Interviewer: What is the target?

Designer: A bacterial protein of the VOC family, possibly just one domain of it. The binder is a nanobody.

Interviewer: Here are the starting sequences.

Target: MLTISHIDHIVLTVRDIPVTLEFYARVLGMYAIQFNGKDGMKRVALTFGSQKINLHESGKEIKPSAENVIPGSVDLCLITEIELGQAMDYVRGCNVEIIDGPVERTGATGKLLSFYIRDPDLNLIEIANQI

Nanobody: QVQLVESGGGSVQAGGSLRLSCAASGQTDDLFIVGWFRQAPGKEREGVAALLVAFGRPYYADSVKGRFTVSLDNAKNTVYLQMNSLKPEDTALYYCAAAKYYNGYVLPVGDFQYWGQGTQVTVSA

Computed backbone of the complex, before any changes:
Amino acid sequence: MLTISHIDHIVLTVRDIPVTLEFYARVLGMYAIQFNGKDGMKRVALTFGSQKINLHESGKEIKPSAENVIPGSVDLCLITEIELGQAMDYVRGCNVEIIDGPVERTGATGKLLSFYIRDPDLNLIEIANQI
Amino acid sequence: QVQLVESGGGSVQAGGSLRLSCAASGQTDDLFIVGWFRQAPGKEREGVAALLVAFGRPYYADSVKGRFTVSLDNAKNTVYLQMNSLKPEDTALYYCAAAKYYNGYVLPVGDFQYWGQGTQVTVSA
């Protein structure tokens, strides 16, 4: 019987990789790195904690890819240990609009206190504390 | 480890041009950003220009936009700063710098891991 323990990474398809890197690094505290793919080509990822998000440019997708690679189609929840009020203040200080929250939500391991923003491709990003 | 060696500095009259070079050696294949900084006597070191290596995306300080161009020669593993229409205010010690991580900022000094020793540019009136 096959079992899956966790998600290792996802791919985010974006309109402009440098624009996405700037946003996720400045607003969300992530770091960008380059790494080598199996095909020897350089790839770019955002890193945070012990995880990563791989970035692909729309229109230059490497196959196999998702069937409908549409920038703006992702809805993602990210956990922070920074107190939510302070996180919201920081995000506002970056001139990023908070479009909803704080609100309670059901997370994978219990309740969350969350707020929501949009990234440069208008993906929905939930930022949450576990409560 | 990464080593950066600048060259091409010198003296020039106002309105002139110089091209600085920064030769990178060592473990350079994962450098994410390279940049040029300068420090005039009695002033703090400031960012001048930077390049996101994989994308060829340049960034410039307002004081040099339209006059300076940063570029990369992959075959020589060398970064250039072409400086045109030089002014006496451009007189400074110019440094090459690089980092393997990008944190959303391109010109602050504190975001760079590797530094050259600098090359002097002097622009006389």
């Amino acid at each position: 019987m096959l079992t899956i323990s966790h998600i290792d990474h996802i791919v985010l398809t974006v309109r402009d990789i440098p624009v996405t890197l700037e946003f996720y690094a400045r607003v969300l505290g992530m770091y960008a790195i380059q790494f080598n793919g199996k095909d020897g080509m350089k790839r770019v990822a955002l890193t945070f904690g012990s995880q990563k998000i791989n970035l692909h440019e729309s229109g230059k997708e490497i196959k196999p890819s998702a069937e409908n690679v549409i920038p703006g189609s992702v809805d993602l929840c990210l956990i922070t240990e920074i107190e939510l009020g302070q996180a919201m203040d920081y995000v506002r200080g970056c001139n990023v609009e908070i479009i909803d929250g704080p609100v309670e939500r059901t997370g994978a391991t219990g309740k969350l206190l969350s707020f929501y923003i949009r990234d440069p491709d208008l993906n929905l990003i939930e930022i949450a504390n576990q409560i | 480890q990464v080593q950066l060696v600048e060259s091409g500095g010198g003296s020039v009259q106002a309105g002139g041009s110089l091209r600085l070079s920064c030769a990178a050696s060592g473990q350079t294949d994962d450098l994410f950003i390279v940049g040029w900084f300068r420090q005039a006597p009695g002033k703090e070191r400031e960012g001048v220009a930077a390049l996101l290596v994989a994308f060829g995306r340049p960034y410039y300080a307002d004081s040099v936009k339209g006059r300076f161009t940063v570029s990369l020669d992959n075959a020589k593993n060398t970064v250039y700063l072409q400086m045109n229409s030089l002014k006496p205010e451009d007189t400074a010690l110019y440094y090459c710098a690089a980092a393997k991580y990008y944190n959303g900022y391109v010109l602050p000094v504190g975001d760079f891991q590797y530094w050259g020793q600098g090359t002097q540019v002097t622009v006389s009136a």

Where do they meet?

Designer: At a target helix carrying I17, P18 and L21, and neighbouring strands carrying Y31 to Q34, K42 and V44. The nanobody's F32 in CDR1, F55 in CDR2 and Y102 in CDR3 cover this largely hydrophobic surface, while its R57 forms a salt bridge with target D16. Numbering runs sequentially along each chain and follows no antibody scheme. Every structure and binding outcome here is computed, not measured.

Interviewer: Take the starting design as the baseline, and imagine it with F32Q/F55L/Y101A. How does affinity compare?

Designer: Far lower, by prediction. In the baseline, F32 lies against target L21, A32, I33, Q34 and V44, F55 against I17, P18, L21 and V44, and Y101 against Y31. With all three rings gone, no reliable bound arrangement emerges. Lost hydrophobic cover is a plausible cause, but no single mutation can be blamed.

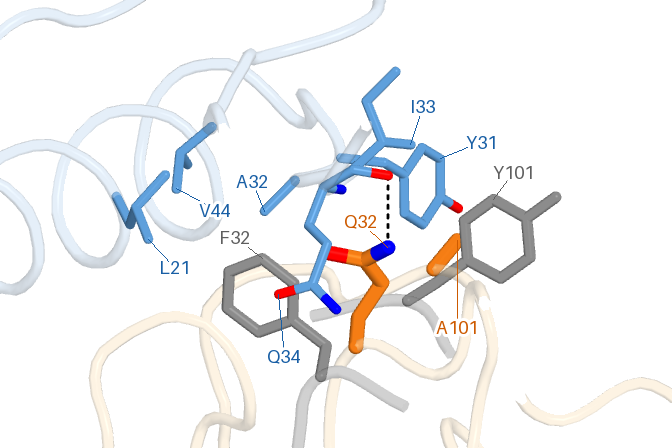
F32Q and Y101A near target L21, Y31 to Q34 and V44, with old side chains gray, new ones orange and target residues blue. Throughout, dashed lines are the polar contacts of just the one model drawn; the discussion ignores those that don't recur across predictions.

Interviewer: How does binding respond to Y101G alone?

Designer: It is predicted to improve. This CDR3 position trades ring packing on target Y31 for a backbone hydrogen bond to it, and the nanobody's Y105 gains contact with target R26. Glycine allows backbone angles that other residues resist, which may let the loop settle closer. This becomes the baseline.

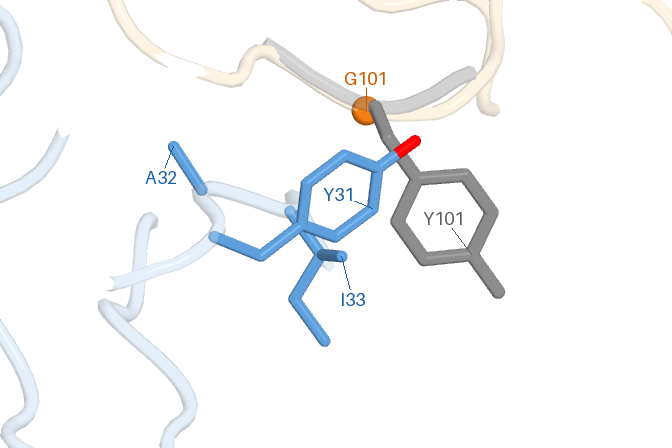
Y101G beside target Y31, A32 and I33.

Interviewer: Is L31Q/F32Y/Y102I worth synthesizing for tighter binding?

Designer: No, it is predicted to bind worse. The nanobody shifts. Its residue 31 loses a backbone hydrogen bond to target Q34, and Y32 makes one in place of the broad packing of F32. I102 keeps the backbone bond to target A32 but loses the tyrosine's packing. Binder F55 also leaves target I17 and P18, and G101 loses its bond. New contacts, including binder D30 with target N36 and K42, apparently fail to compensate.

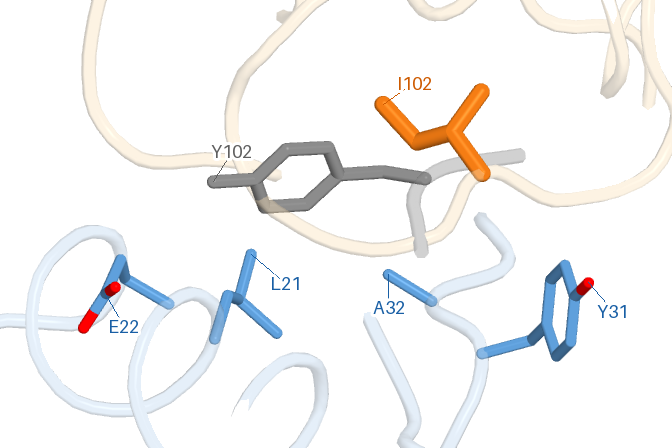
Y102I with target L21, E22, Y31 and A32.

Interviewer: In what direction, if any, does L31M move binding?

Designer: Upward, in the prediction. This CDR1 residue keeps its backbone hydrogen bond to target Q34, while nearby binder D29 gains a backbone bond to Q34 and a salt bridge with target K42. The benefit seems indirect, perhaps a small adjustment of the loop. M31 is carried forward.

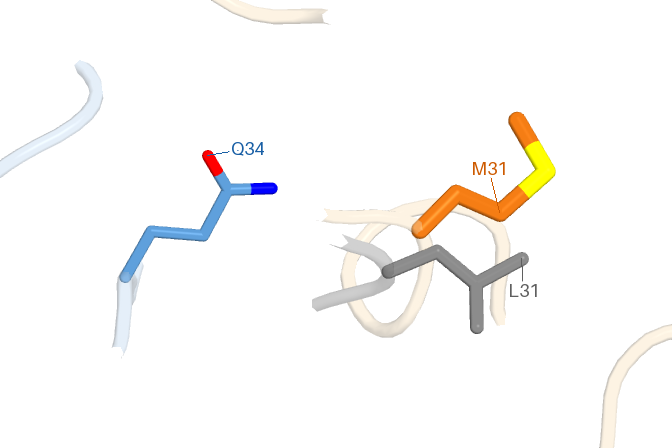
L31M next to target Q34.

Interviewer: Suppose the baseline acquires A54L/Y102L/N103R. How does affinity compare?

Designer: It is predicted to be higher. In CDR2, A54 only grazes target Q34, whereas L54 reaches K42, whose long hydrocarbon stem suits a leucine. L102 gives up the tyrosine's packing on target L21, E22 and A32, but keeps contact with A25 and the backbone bond to A32. R103 still lies against target Y31 and adds a hydrogen bond to the backbone of G29. Binder G104 gains a backbone bond with target A25, though F32 loses L21. CDR3 looks better anchored, but the credit belongs to the trio, which joins the baseline.

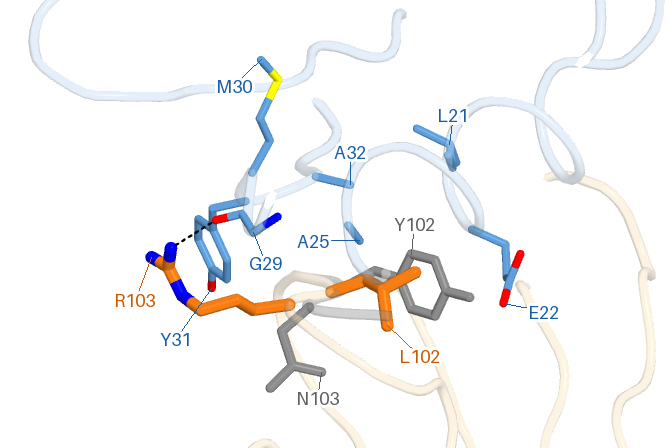
Y102L and N103R with target L21, E22, A25 and G29 to A32.

Interviewer: Does L52F strengthen or weaken binding?

Designer: Most likely neither, going by the prediction. L52 in CDR2 rests on target P18, and phenylalanine reaches L21 as well. Other contacts appear, including binder F32 with target L21 and Y59 with E22, yet they bring no computed gain. Leucine seems sufficient, and it stays.

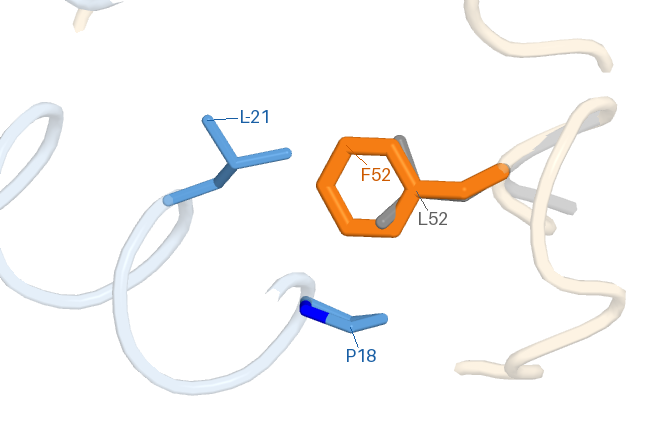
L52F beside target P18 and L21.

Interviewer: Would F55V/G101E/V106T be worth making?

Designer: No, it is expected to bind far worse. The baseline's F55 covers target I17, P18 and V44, while G101 and V106 lie at the fringe of the contact. The variant has no dependable modelled position on the target. Valine may be too short for that patch, and glutamate may restrict the loop where glycine frees it, but these effects can't be separated.

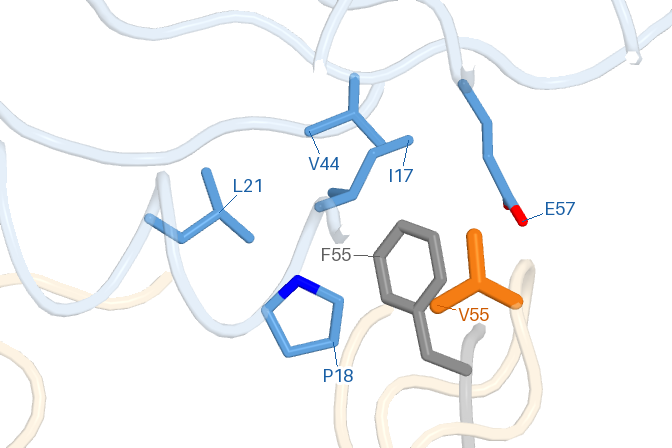
F55V with target I17, P18, L21, V44 and E57.

Interviewer: Which way does M31I move binding?

Designer: Neither way, by prediction. In this baseline M31 only brushes target Q34, and isoleucine does the same. Binder F32 picks up target L21 and R103 picks up G29, to no clear effect. The contacts don't explain why isoleucine matches methionine when leucine falls short. M31 stays.

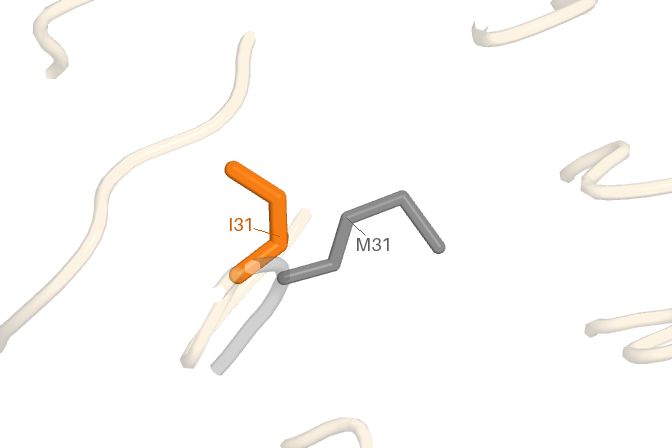
M31I, with no target residue close enough to be drawn.

Interviewer: Picture a version differing only by F55Y. How does its affinity compare?

Designer: Comparable, as modelled. Tyrosine covers the same target I17, P18 and V44, and binder D29 adds some packing against target K42. The ring probably does the work, with the hydroxyl tolerated. The baseline keeps F55.

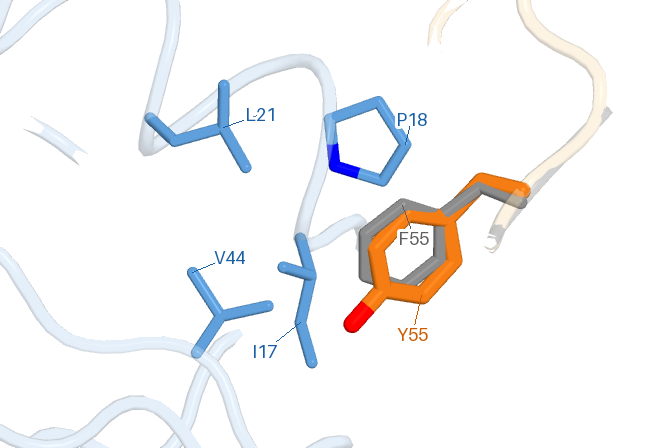
F55Y against target I17, P18, L21 and V44.

Interviewer: With D29S, does the nanobody hold on more tightly or more loosely?

Designer: Most likely neither, as computed. The nanobody loses its salt bridge with target K42, but serine makes backbone hydrogen bonds to both Q34 and K42, where aspartate has one only to Q34. That may be an even trade, since exposed salt bridges are often worth little in water. D29 remains.

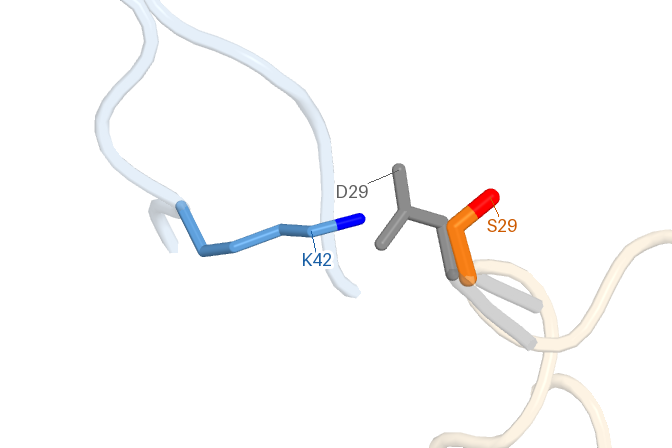
D29S near target K42.

Interviewer: Is Y59T worth making for a tighter binder?

Designer: Probably not, as predicted binding looks unchanged. Y59 in CDR2 just skims target P18 and E22, and threonine makes no lasting contact. A ring this peripheral apparently contributes little. The baseline stands.

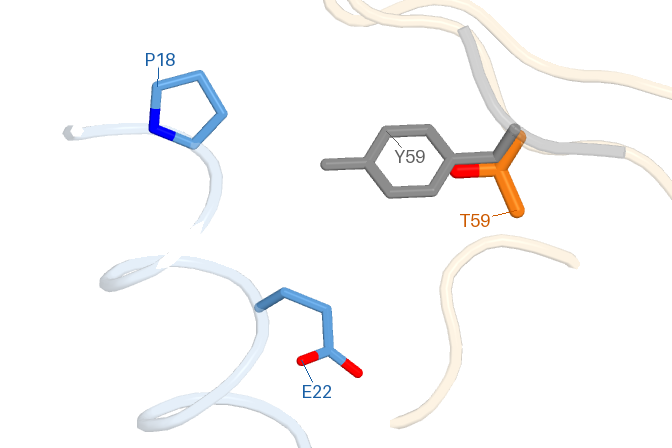
Y59T with target P18 and E22.

Interviewer: Where does F55L/Y59N/V106R take binding?

Designer: Sharply downward, in the prediction. L55 still meets target I17 and P18 but no longer V44. N59 and R106 lose the faint contacts of the residues they replace. Binder L102 and G104 both let go of target A25, and gains such as L54 against target R43 don't make up for it. Every design lacking a ring at 55 has done much worse, which suggests that it matters, although other mutations are always present. The baseline is unchanged.

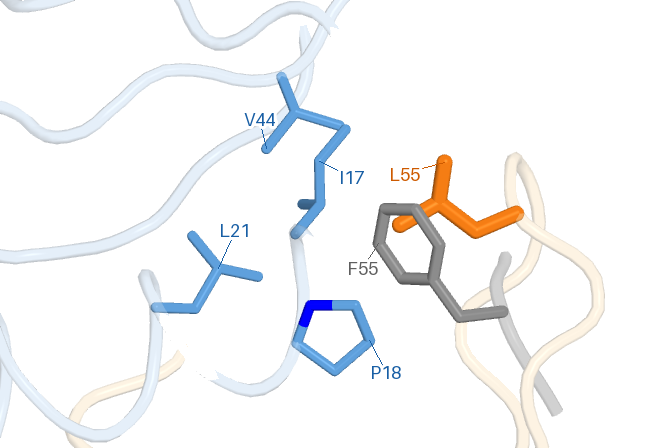
F55L with target I17, P18, L21 and V44.

Interviewer: Imagine P108A as the only difference. What happens to affinity?

Designer: It is expected to rise. Neither residue at this CDR3 position holds any steady contact with the target. Binder R103 gains packing on target G29, while Y105 loses R26. Removing proline's backbone constraint may help the loop fit, but the contacts alone don't explain the gain. A108 enters the baseline.

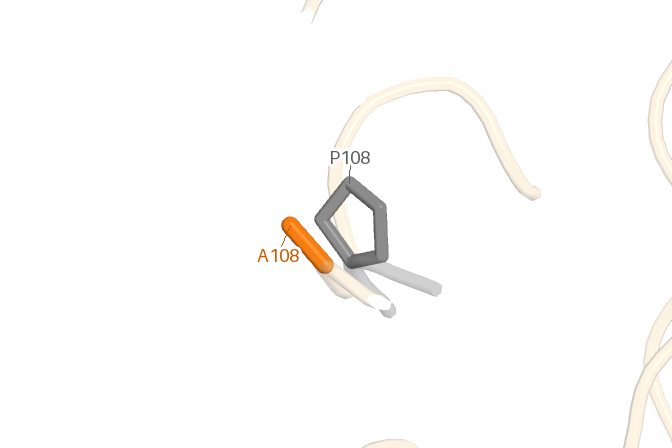
P108A, with no target residue near enough to be drawn.

Interviewer: And does K100F help or hurt?

Designer: It most likely helps, according to the prediction. Lysine and phenylalanine at this CDR3 position both make only glancing contact with target Y31 and I33, but binder F32 regains target L21. An uncharged ring may suit these hydrophobic surroundings or support the neighbouring loop, though that is an inference. F100 is kept.

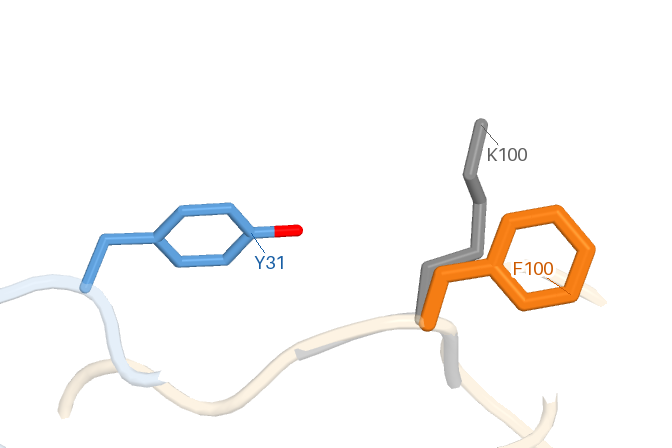
K100F near target Y31.

Interviewer: On this baseline, is D29S worth synthesizing?

Designer: Probably not, since modelled binding again looks unchanged. Binder D29 now has backbone hydrogen bonds to both target Q34 and K42, plus the salt bridge. Serine keeps the backbone bonds and loses only the bridge, which suggests that the charge is dispensable. D29 stays.

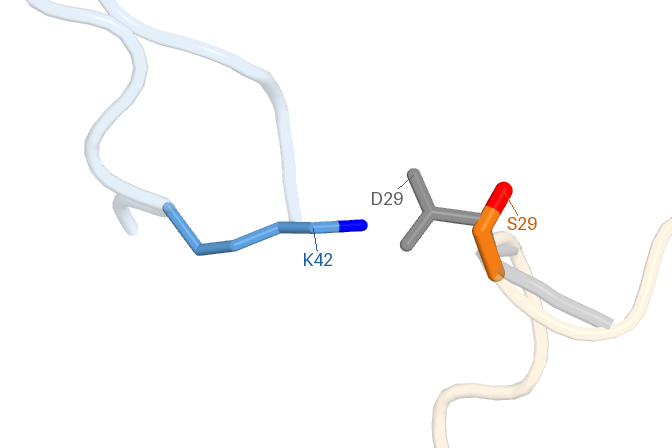
D29S beside target K42.

Interviewer: Which design is best overall?

Designer: The one carrying L31M/A54L/K100F/Y101G/Y102L/N103R/P108A. It is predicted to bind far better than the starting nanobody, with a confidently modelled interface.

Its sequence is: QVQLVESGGGSVQAGGSLRLSCAASGQTDDMFIVGWFRQAPGKEREGVAALLVLFGRPYYADSVKGRFTVSLDNAKNTVYLQMNSLKPEDTALYYCAAAFGLRGYVLAVGDFQYWGQGTQVTVSA

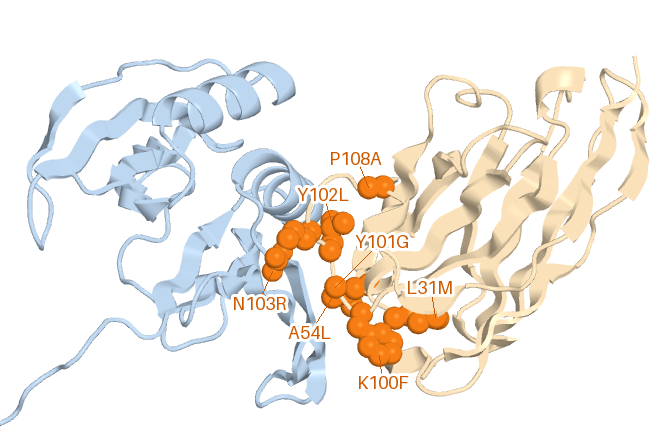
The whole final complex, with the target pale blue, the binder pale orange and side chains that differ from the start as orange spheres.

Interviewer: So what does this target want from a binder?

Designer: The predictions favor a hydrophobic centre with hydrogen bonds around it. Binder F32 covers target L21, A32 to Q34 and V44. An aromatic ring at 55, phenylalanine or tyrosine, covers target I17, P18 and V44. Beside it, L52 and L54 add nonpolar contact, and R57 pairs with target D16, though that pair is never tested by mutation.

In CDR3, the favored arrangement has backbone bonds from L102 to target A32 and from G104 to A25, with R103 reaching the backbone of G29. Glycine at 101, alanine at 108, phenylalanine at 100 and methionine or isoleucine at 31 are preferred despite little direct contact, perhaps because they shape the loops. Position 29 takes aspartate or serine, and 59 can do without its ring.

The predictions argue against combinations that put a smaller aliphatic residue at 55 or a more polar one at 32, or that pull CDR3 away from target A25. They also give no reason to add bulk at 52, where extra contact brings no computed gain.